A nanobody against a DUF2922 domain-containing protein

The surface this nanobody covered on its target, a DUF2922 domain-containing protein from Bacillaceae, comprised a β-strand, one face of a helix and the loop following that helix. All structures and binding effects described here were computed, not measured.

Target sequence: MSTRNLEMRFQNDENRTVTVRVPNPREDVTAEEISTVMDDILTHNVLSGTAHTIHTKVGARIVSRDIEDIAIP

Starting nanobody sequence: QVQLQESGGGSVQAGGSLRLSCVASGSIGGLSRTDWYRQAPGKQRELVAGIWRSGGTDYGDFVKGRFTISRDNAKNTVYLQMDSLKPEDTAVYYCAALLRETEDEWTLYWGHGTQVTVSS

Folding the sequences together gives this model.
Amino acid sequence: MSTRNLEMRFQNDENRTVTVRVPNPREDVTAEEISTVMDDILTHNVLSGTAHTIHTKVGARIVSRDIEDIAIP
Amino acid sequence: QVQLQESGGGSVQAGGSLRLSCVASGSIGGLSRTDWYRQAPGKQRELVAGIWRSGGTDYGDFVKGRFTISRDNAKNTVYLQMDSLKPEDTAVYYCAALLRETEDEWTLYWGHGTQVTVSS
């Protein structure tokens, strides 16, 4: 079984990474589309429910996980 | 996992009204915020409105009082009431929900979108 997550990474005012994960992203998503969504998150302060403000885009990555089950007699 | 299903899109004349609905299901107890975004052809996706679990709301600048976001907790539904519609409001409208897993880890779920078309 395989799963894909888009991880959008930000830095807060304590230099910690804050990650917003998007499960099962479109196969054709582009860096520009991702960057635009990240900019919206910063501009509209969408994560303002935290004690620490995010302010910087660190980066984005696709994280894939494959699981092969092994049957045990 | 959280599943989001939008409804209420359609075609209307300029000056008309529509009400969009977003029904959330699955592991929804931790949802912190639900948003509406929109994307017109050839344009970037942009925030329309958001509502916090606590009840606070935010709106994009272009809304200018024409749209109202609200929530019915009994139905796990977030609404976008859209009044005084203009042709430039034509877009696919997406529901998005934000779940806080930990202080530093969030998950953003998207719906499939519902088309809104406003004719002049």

Residues are numbered sequentially along each chain, without an antibody scheme. At the outset, the binder's CDR3 ran along the target strand around Arg16 to Pro23, its framework met the helix, and its CDR2 faced the loop. Each step mutated the current lead, initially the starting nanobody, and was compared with it.

1. The first variant had lysine in place of Arg100, isoleucine in place of Glu103 and serine in place of Trp106, all in CDR3, and its predicted binding was on par with the current lead's. Ile103 gave up a salt bridge to target Arg16, while position 100 stayed peripheral. Ser106 kept the backbone hydrogen bonds to target Thr19 and Arg21 but lost tryptophan's packing on Val20, Leu47 and Thr50. The contacts did not explain why these losses cost so little, and the lead was unchanged.

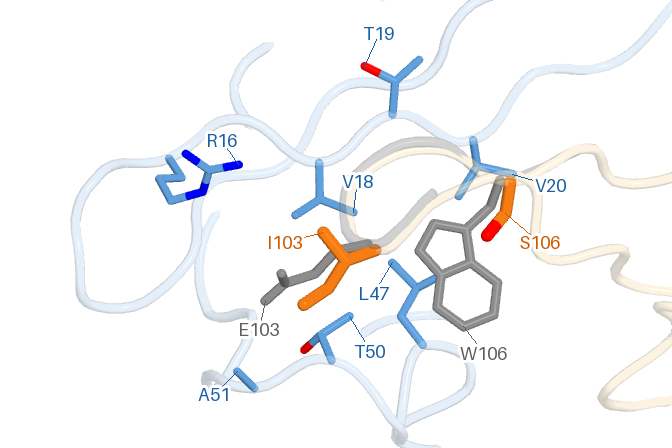
Serine in place of Trp106 and isoleucine in place of Glu103 near target Arg16, Val20 and Leu47, with old side chains gray, new ones orange and target residues blue. Dashes in these pictures mark polar contacts in a single prediction; the text goes by what most predictions agree on, which may be fewer bonds.

2. With glutamine in place of Glu103 and glutamate in place of Asp104, the binder's hold on the target was predicted to stay about the same. Gln103 lost the salt bridge to target Arg16. Glu104 retained its own, along with a backbone hydrogen bond to Thr19, and its longer side chain added packing on Arg16 and Val18. Gain and loss may have cancelled, and neither mutation was adopted.

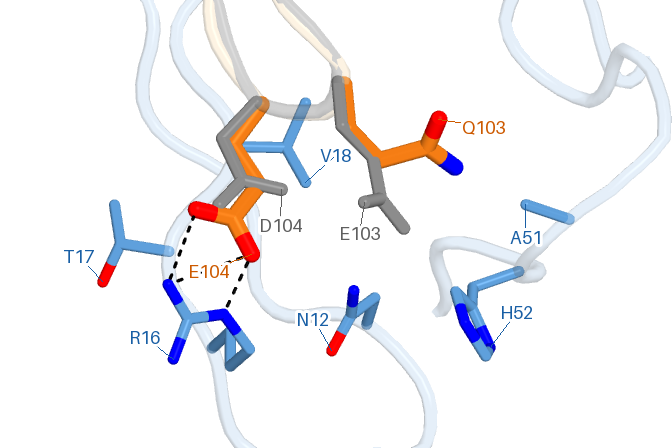
Glutamate in place of Asp104 and glutamine in place of Glu103, beside target Arg16, Val18 and His52.

3. Per the model, arginine in place of both Glu101 and Leu108 in CDR3 probably impaired recognition severely. No reliable pose emerged, so the new contacts could not be read. Leu108 had rested on target Val20 and Val22, an unwelcoming place for a charge, and Glu101 had lain near target Arg21, which could repel another arginine. Both mutations were discarded.

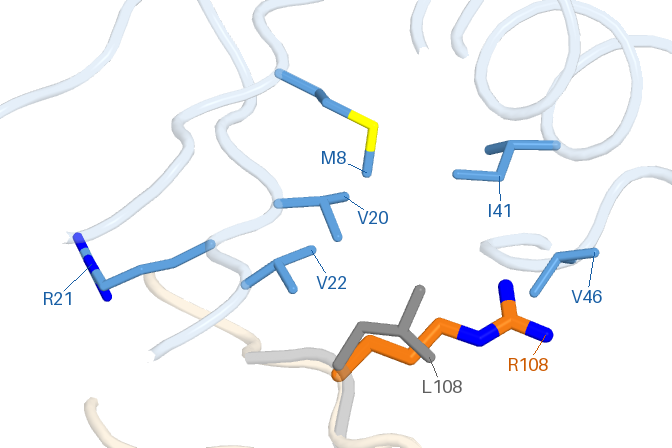
Arginine in place of Leu108, laid onto the earlier pose near target Val20, Arg21 and Val22.

4. Aspartate in place of Leu98 and serine in place of Leu108 made the binder far inferior to the current lead in the calculation. Again the model could not place it with confidence. These CDR3 leucines had covered target Leu47, Val20 and Val22, and short polar groups presumably could not shield that greasy surface. The lead stood.

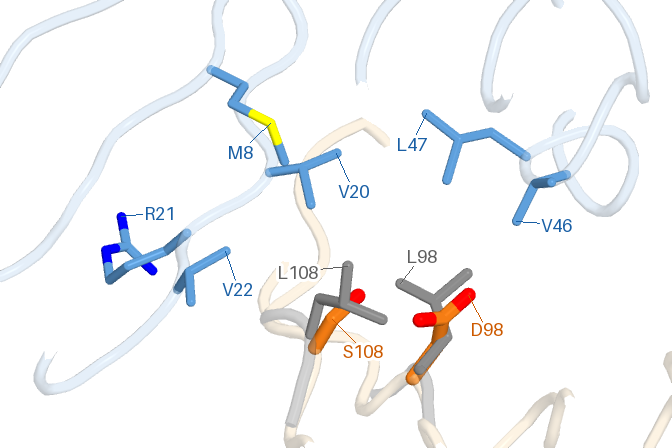
Serine in place of Leu108 and aspartate in place of Leu98, laid onto the earlier pose near target Val20, Val22 and Leu47.

5. The variant with threonine in place of Arg33, in CDR1, and isoleucine in place of Leu108 underperformed the current lead in predicted binding. Thr33 gained a hydrogen bond to the backbone of target Val46, which arginine had only grazed. Ile108 kept Val20 and the backbone bond to Arg21 but no longer packed on Val22. Its branching close to the backbone may have fitted less well, though the two mutations could not be separated. Neither was kept.

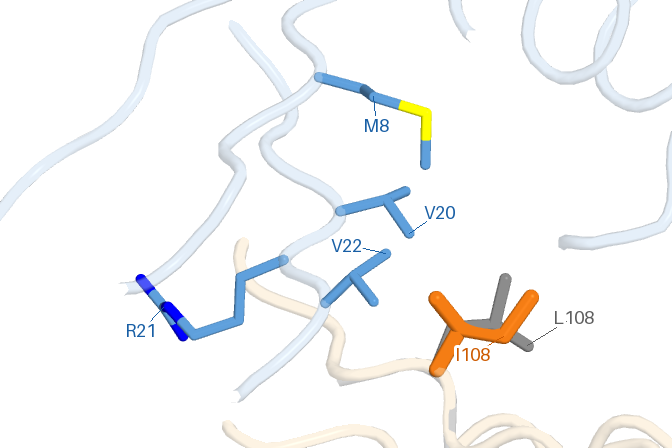
Isoleucine in place of Leu108, beside target Met8, Val20 and Val22.

6. Carrying arginine in place of Leu98, threonine in place of Glu103 and alanine in place of Trp106, the nanobody was predicted to be a far weaker binder. Arg98 left target Leu47, Thr103 lost the Arg16 salt bridge, and Ala106 retained only its backbone bonds. Binder Leu108 also came off target Val20. Similar losses at 103 and 106 had been tolerated in step 1, so suspicion fell on a charge at position 98, facing nonpolar surface. The variant was dropped.

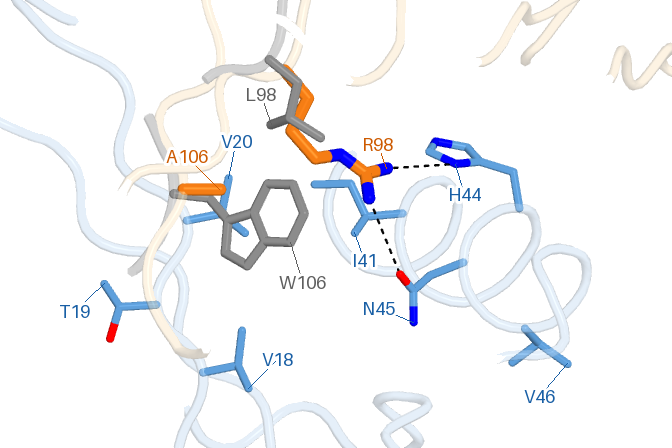
Alanine in place of Trp106 and arginine in place of Leu98, near target Val18, Val20 and Ile41.

7. Next came glutamate in place of Asp104 and valine in place of Thr107, and computed binding was stronger than the current lead's. Glu104 again added packing on target Arg16 and Val18 to its salt bridge and backbone bond. Val107, with a methyl where threonine had a hydroxyl, kept target Pro23 and also packed on Arg21. Extra nonpolar contact along the strand plausibly helped, though neither mutation was tested alone. Both were carried forward.

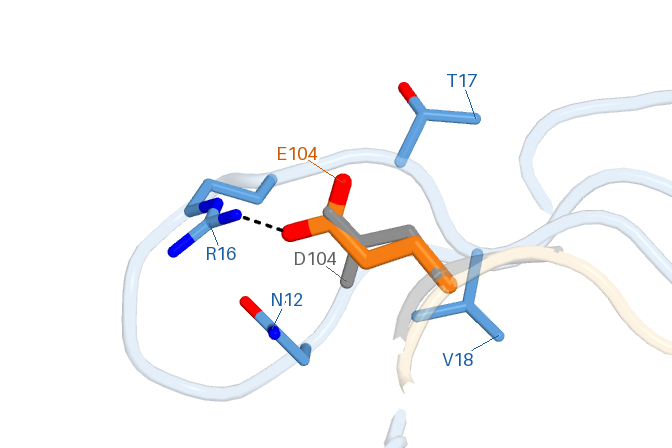
Glutamate in place of Asp104, beside target Arg16, Thr17 and Val18.

8. Given aspartate in place of Glu103 and phenylalanine in place of Trp106, the binder's modelled grip tightened. Position 103 made only glancing contact both in the current lead and in the variant. Phe106 preserved the backbone bonds and the packing on target Val20 and Leu47, and traded Thr50 for Val18, so the smaller ring may have suited this hydrophobic patch better. In CDR2, Asp58 gained packing and a hydrogen bond with target His44. This variant became the current lead.

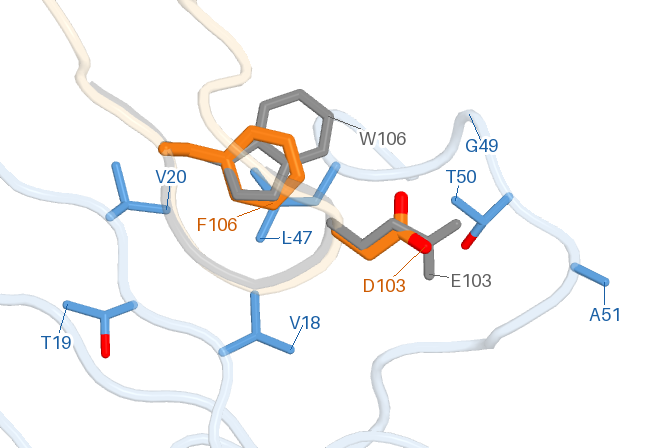
Phenylalanine in place of Trp106 and aspartate in place of Glu103, near target Val18, Val20, Leu47 and Thr50.

9. According to the model, proline in place of Asp35 in CDR1, tyrosine in place of Arg100 and glycine in place of Asp103 probably harmed recognition greatly. None of the three had more than brushed the target, before or after. Framework contacts rearranged, and binder Leu47 lost a backbone hydrogen bond with target Asp40. The local contacts explained little, although proline and glycine could have altered the binder's own conformation. The lead was retained.

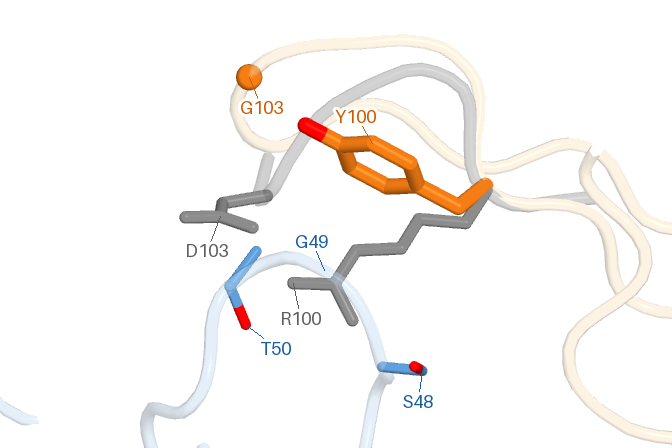
Tyrosine in place of Arg100 and glycine in place of Asp103, near target Ser48, Gly49 and Thr50.

10. Serine in place of Arg100 and arginine in place of Tyr109 left the binder well below the current lead in expected binding. Position 100 remained marginal, but Arg109, at the end of CDR3, lost the tyrosine's packing on target Pro23. The pose shifted, and binder Gln44 came away from Glu32, Glu33 and Thr36 on the target helix. Aromatic rings sit well against proline, so Tyr109 may have anchored this end of the interface. Neither mutation was retained.

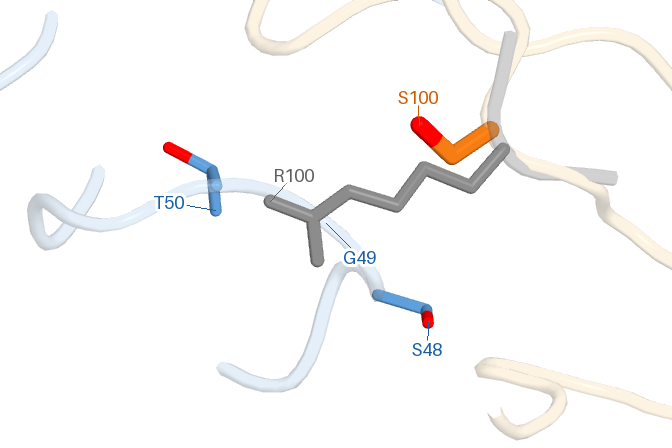
Serine in place of Arg100, near target Ser48, Gly49 and Thr50.

11. The variant with phenylalanine in place of Trp52 and arginine in place of Gly56, both in CDR2, plus methionine in place of Leu98, outperformed the current lead in predicted binding. Position 52 only skimmed the target loop with either ring. Arg56 reached target Ser48 with a hydrogen bond, where glycine had made no steady contact. Met98, flexible but still nonpolar, kept target Leu47 and exchanged Val46 for Val20, spanning loop and strand. The credit could not be divided, and all three mutations went forward.

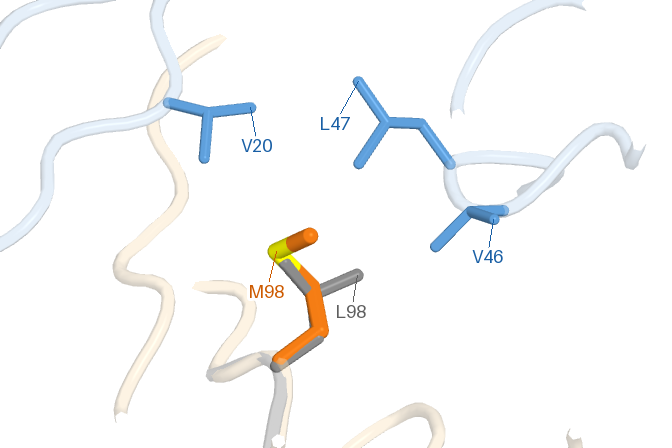
Methionine in place of Leu98, beside target Val20, Val46 and Leu47.

12. With glutamate in place of Arg33, threonine in place of Arg100 and isoleucine in place of Phe106, the nanobody was probably a much weaker binder, by the prediction. In the current lead, Arg33 hydrogen-bonded to the backbone of target His44 and packed on Val46. Glu33 did neither, and a carboxylate is ill suited to donating such a bond. Ile106 kept target Val20 but lost Val18 and Leu47, while Thr100 stayed peripheral. Binder Leu47 also parted from target Asp40. The variant was set aside.

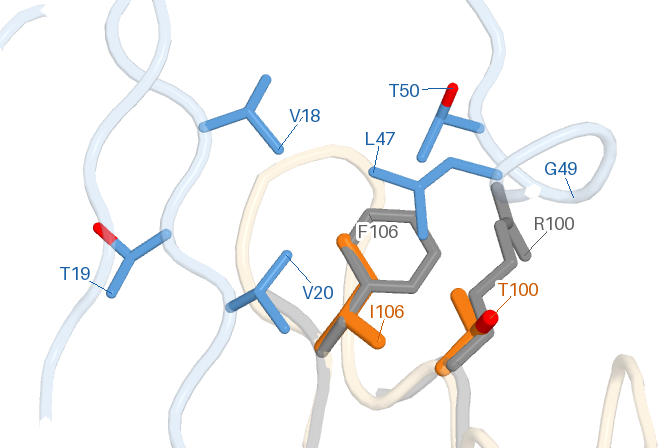
Isoleucine in place of Phe106 and threonine in place of Arg100, near target Val18, Val20, Leu47 and Thr50.

13. For glycine in place of Glu105 and phenylalanine in place of Leu108, modelled binding was far weaker than the current lead's. Position 105 hardly met the target either way. Phe108 actually touched more, adding target Val20 and Val37 to Val22, but binder Gln44 and Leu47 lost their contacts with Glu32 and Asp40 on the helix. The ring may have wedged the framework away, or glycine may have slackened CDR3. The lead did not change.

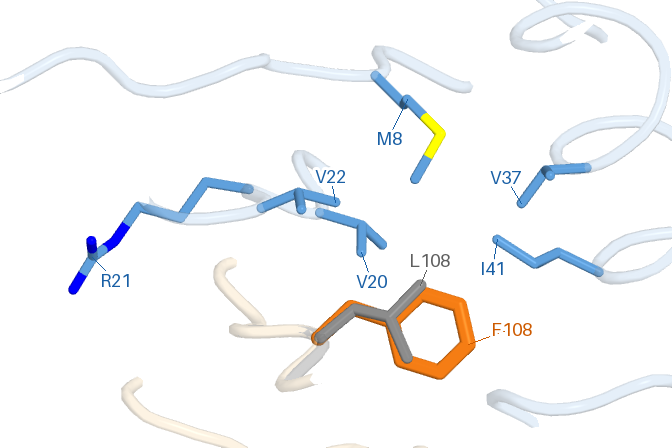
Phenylalanine in place of Leu108, among target Met8, Val20, Val22, Val37 and Ile41.

14. With phenylalanine in place of Arg33 and methionine in place of Leu108, the binder's hold was expected to loosen. Phe33 still packed on target Val46 but could not hydrogen-bond to the His44 backbone. Met108 moved from target Val22 to Val37. Despite some new packing elsewhere, binder Gln44 lost part of its helix contact and Arg56 lost its bond to target Ser48. Either mutation could have been responsible, and both were left behind.

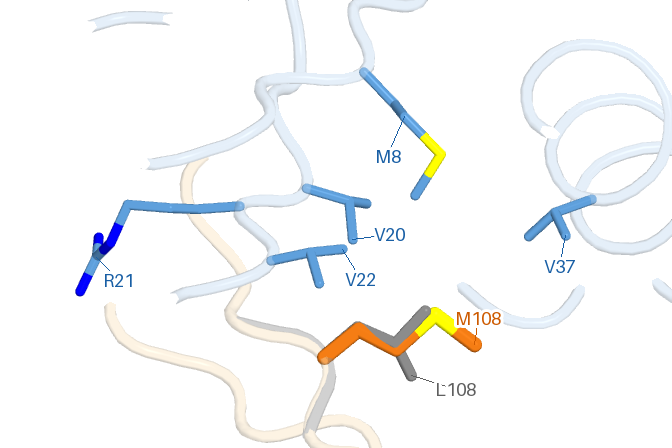
Methionine in place of Leu108, near target Val20, Val22 and Val37.

15. In the model, proline in place of Arg33 and arginine in place of Glu101 probably weakened recognition sharply. Pro33 had no lasting contact with the target, and binder Arg56 again lost Ser48. Glu101 had formed a salt bridge with target Arg21 in the current lead, whereas Arg101 put a like charge beside it. Repulsion would fit both this step and step 3, though each included another mutation. The lead stayed.

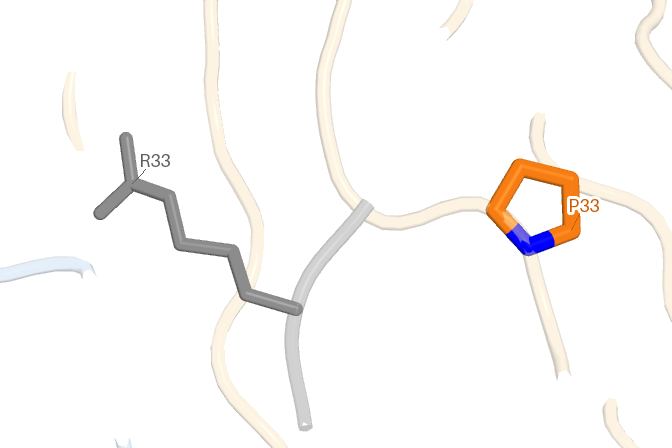
Proline in place of Arg33, with the old binder laid onto the new pose and no target residue close enough to draw.

16. Glutamate in place of Phe106 and valine in place of Tyr109 made the binder, as computed, far inferior to the current lead. No dependable pose was found. In the lead's arrangement, the mutations would have set a charge against target Val18, Val20 and Leu47 and removed the ring from Pro23, either of which might have unseated CDR3. Neither was adopted.

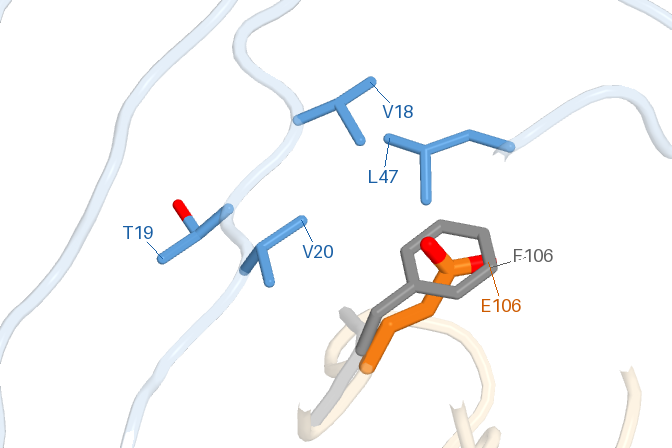
Glutamate in place of Phe106, laid onto the earlier pose near target Val18, Val20 and Leu47.

The best design overall came from step 11. It differed from the start by Phe52, Arg56, Met98, Asp103, Glu104, Phe106 and Val107, and was predicted to bind far better, with a confidently modelled interface.

Final nanobody sequence: QVQLQESGGGSVQAGGSLRLSCVASGSIGGLSRTDWYRQAPGKQRELVAGIFRSGRTDYGDFVKGRFTISRDNAKNTVYLQMDSLKPEDTAVYYCAAMLRETDEEFVLYWGHGTQVTVSS

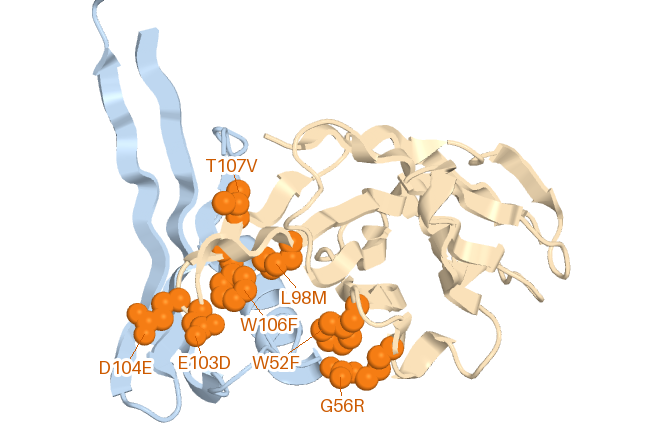
The final complex, with the target pale blue, the binder pale orange and the side chains that differ from the start as orange spheres.

The predictions favored a CDR3 paired with the target strand, with backbone hydrogen bonds from binder positions 104, 106 and 108 to target Thr19 and Arg21. They favored nonpolar side chains alongside: methionine at 98 and phenylalanine at 106 over target Val20 and Leu47, leucine at 108 on Val22, and valine at 107 and tyrosine at 109 against Pro23. Glutamates at 101 and 104 complemented target Arg21 and Arg16. Around this core, binder Arg33, Arg56 and Asp58 hydrogen-bonded to the target's His44-to-Ser48 stretch, while framework Gln44 and Leu47 rested on the helix.

The predictions disfavored charges at binder positions 98, 106 and 108, arginine at 101, and loss of Arg33 or Tyr109. Every variant that replaced Leu108 fared worse, even with another hydrophobic residue. Position 103 was more forgiving, and serine was once tolerated at 106. Because mutations always came in groups, these preferences remained inferences.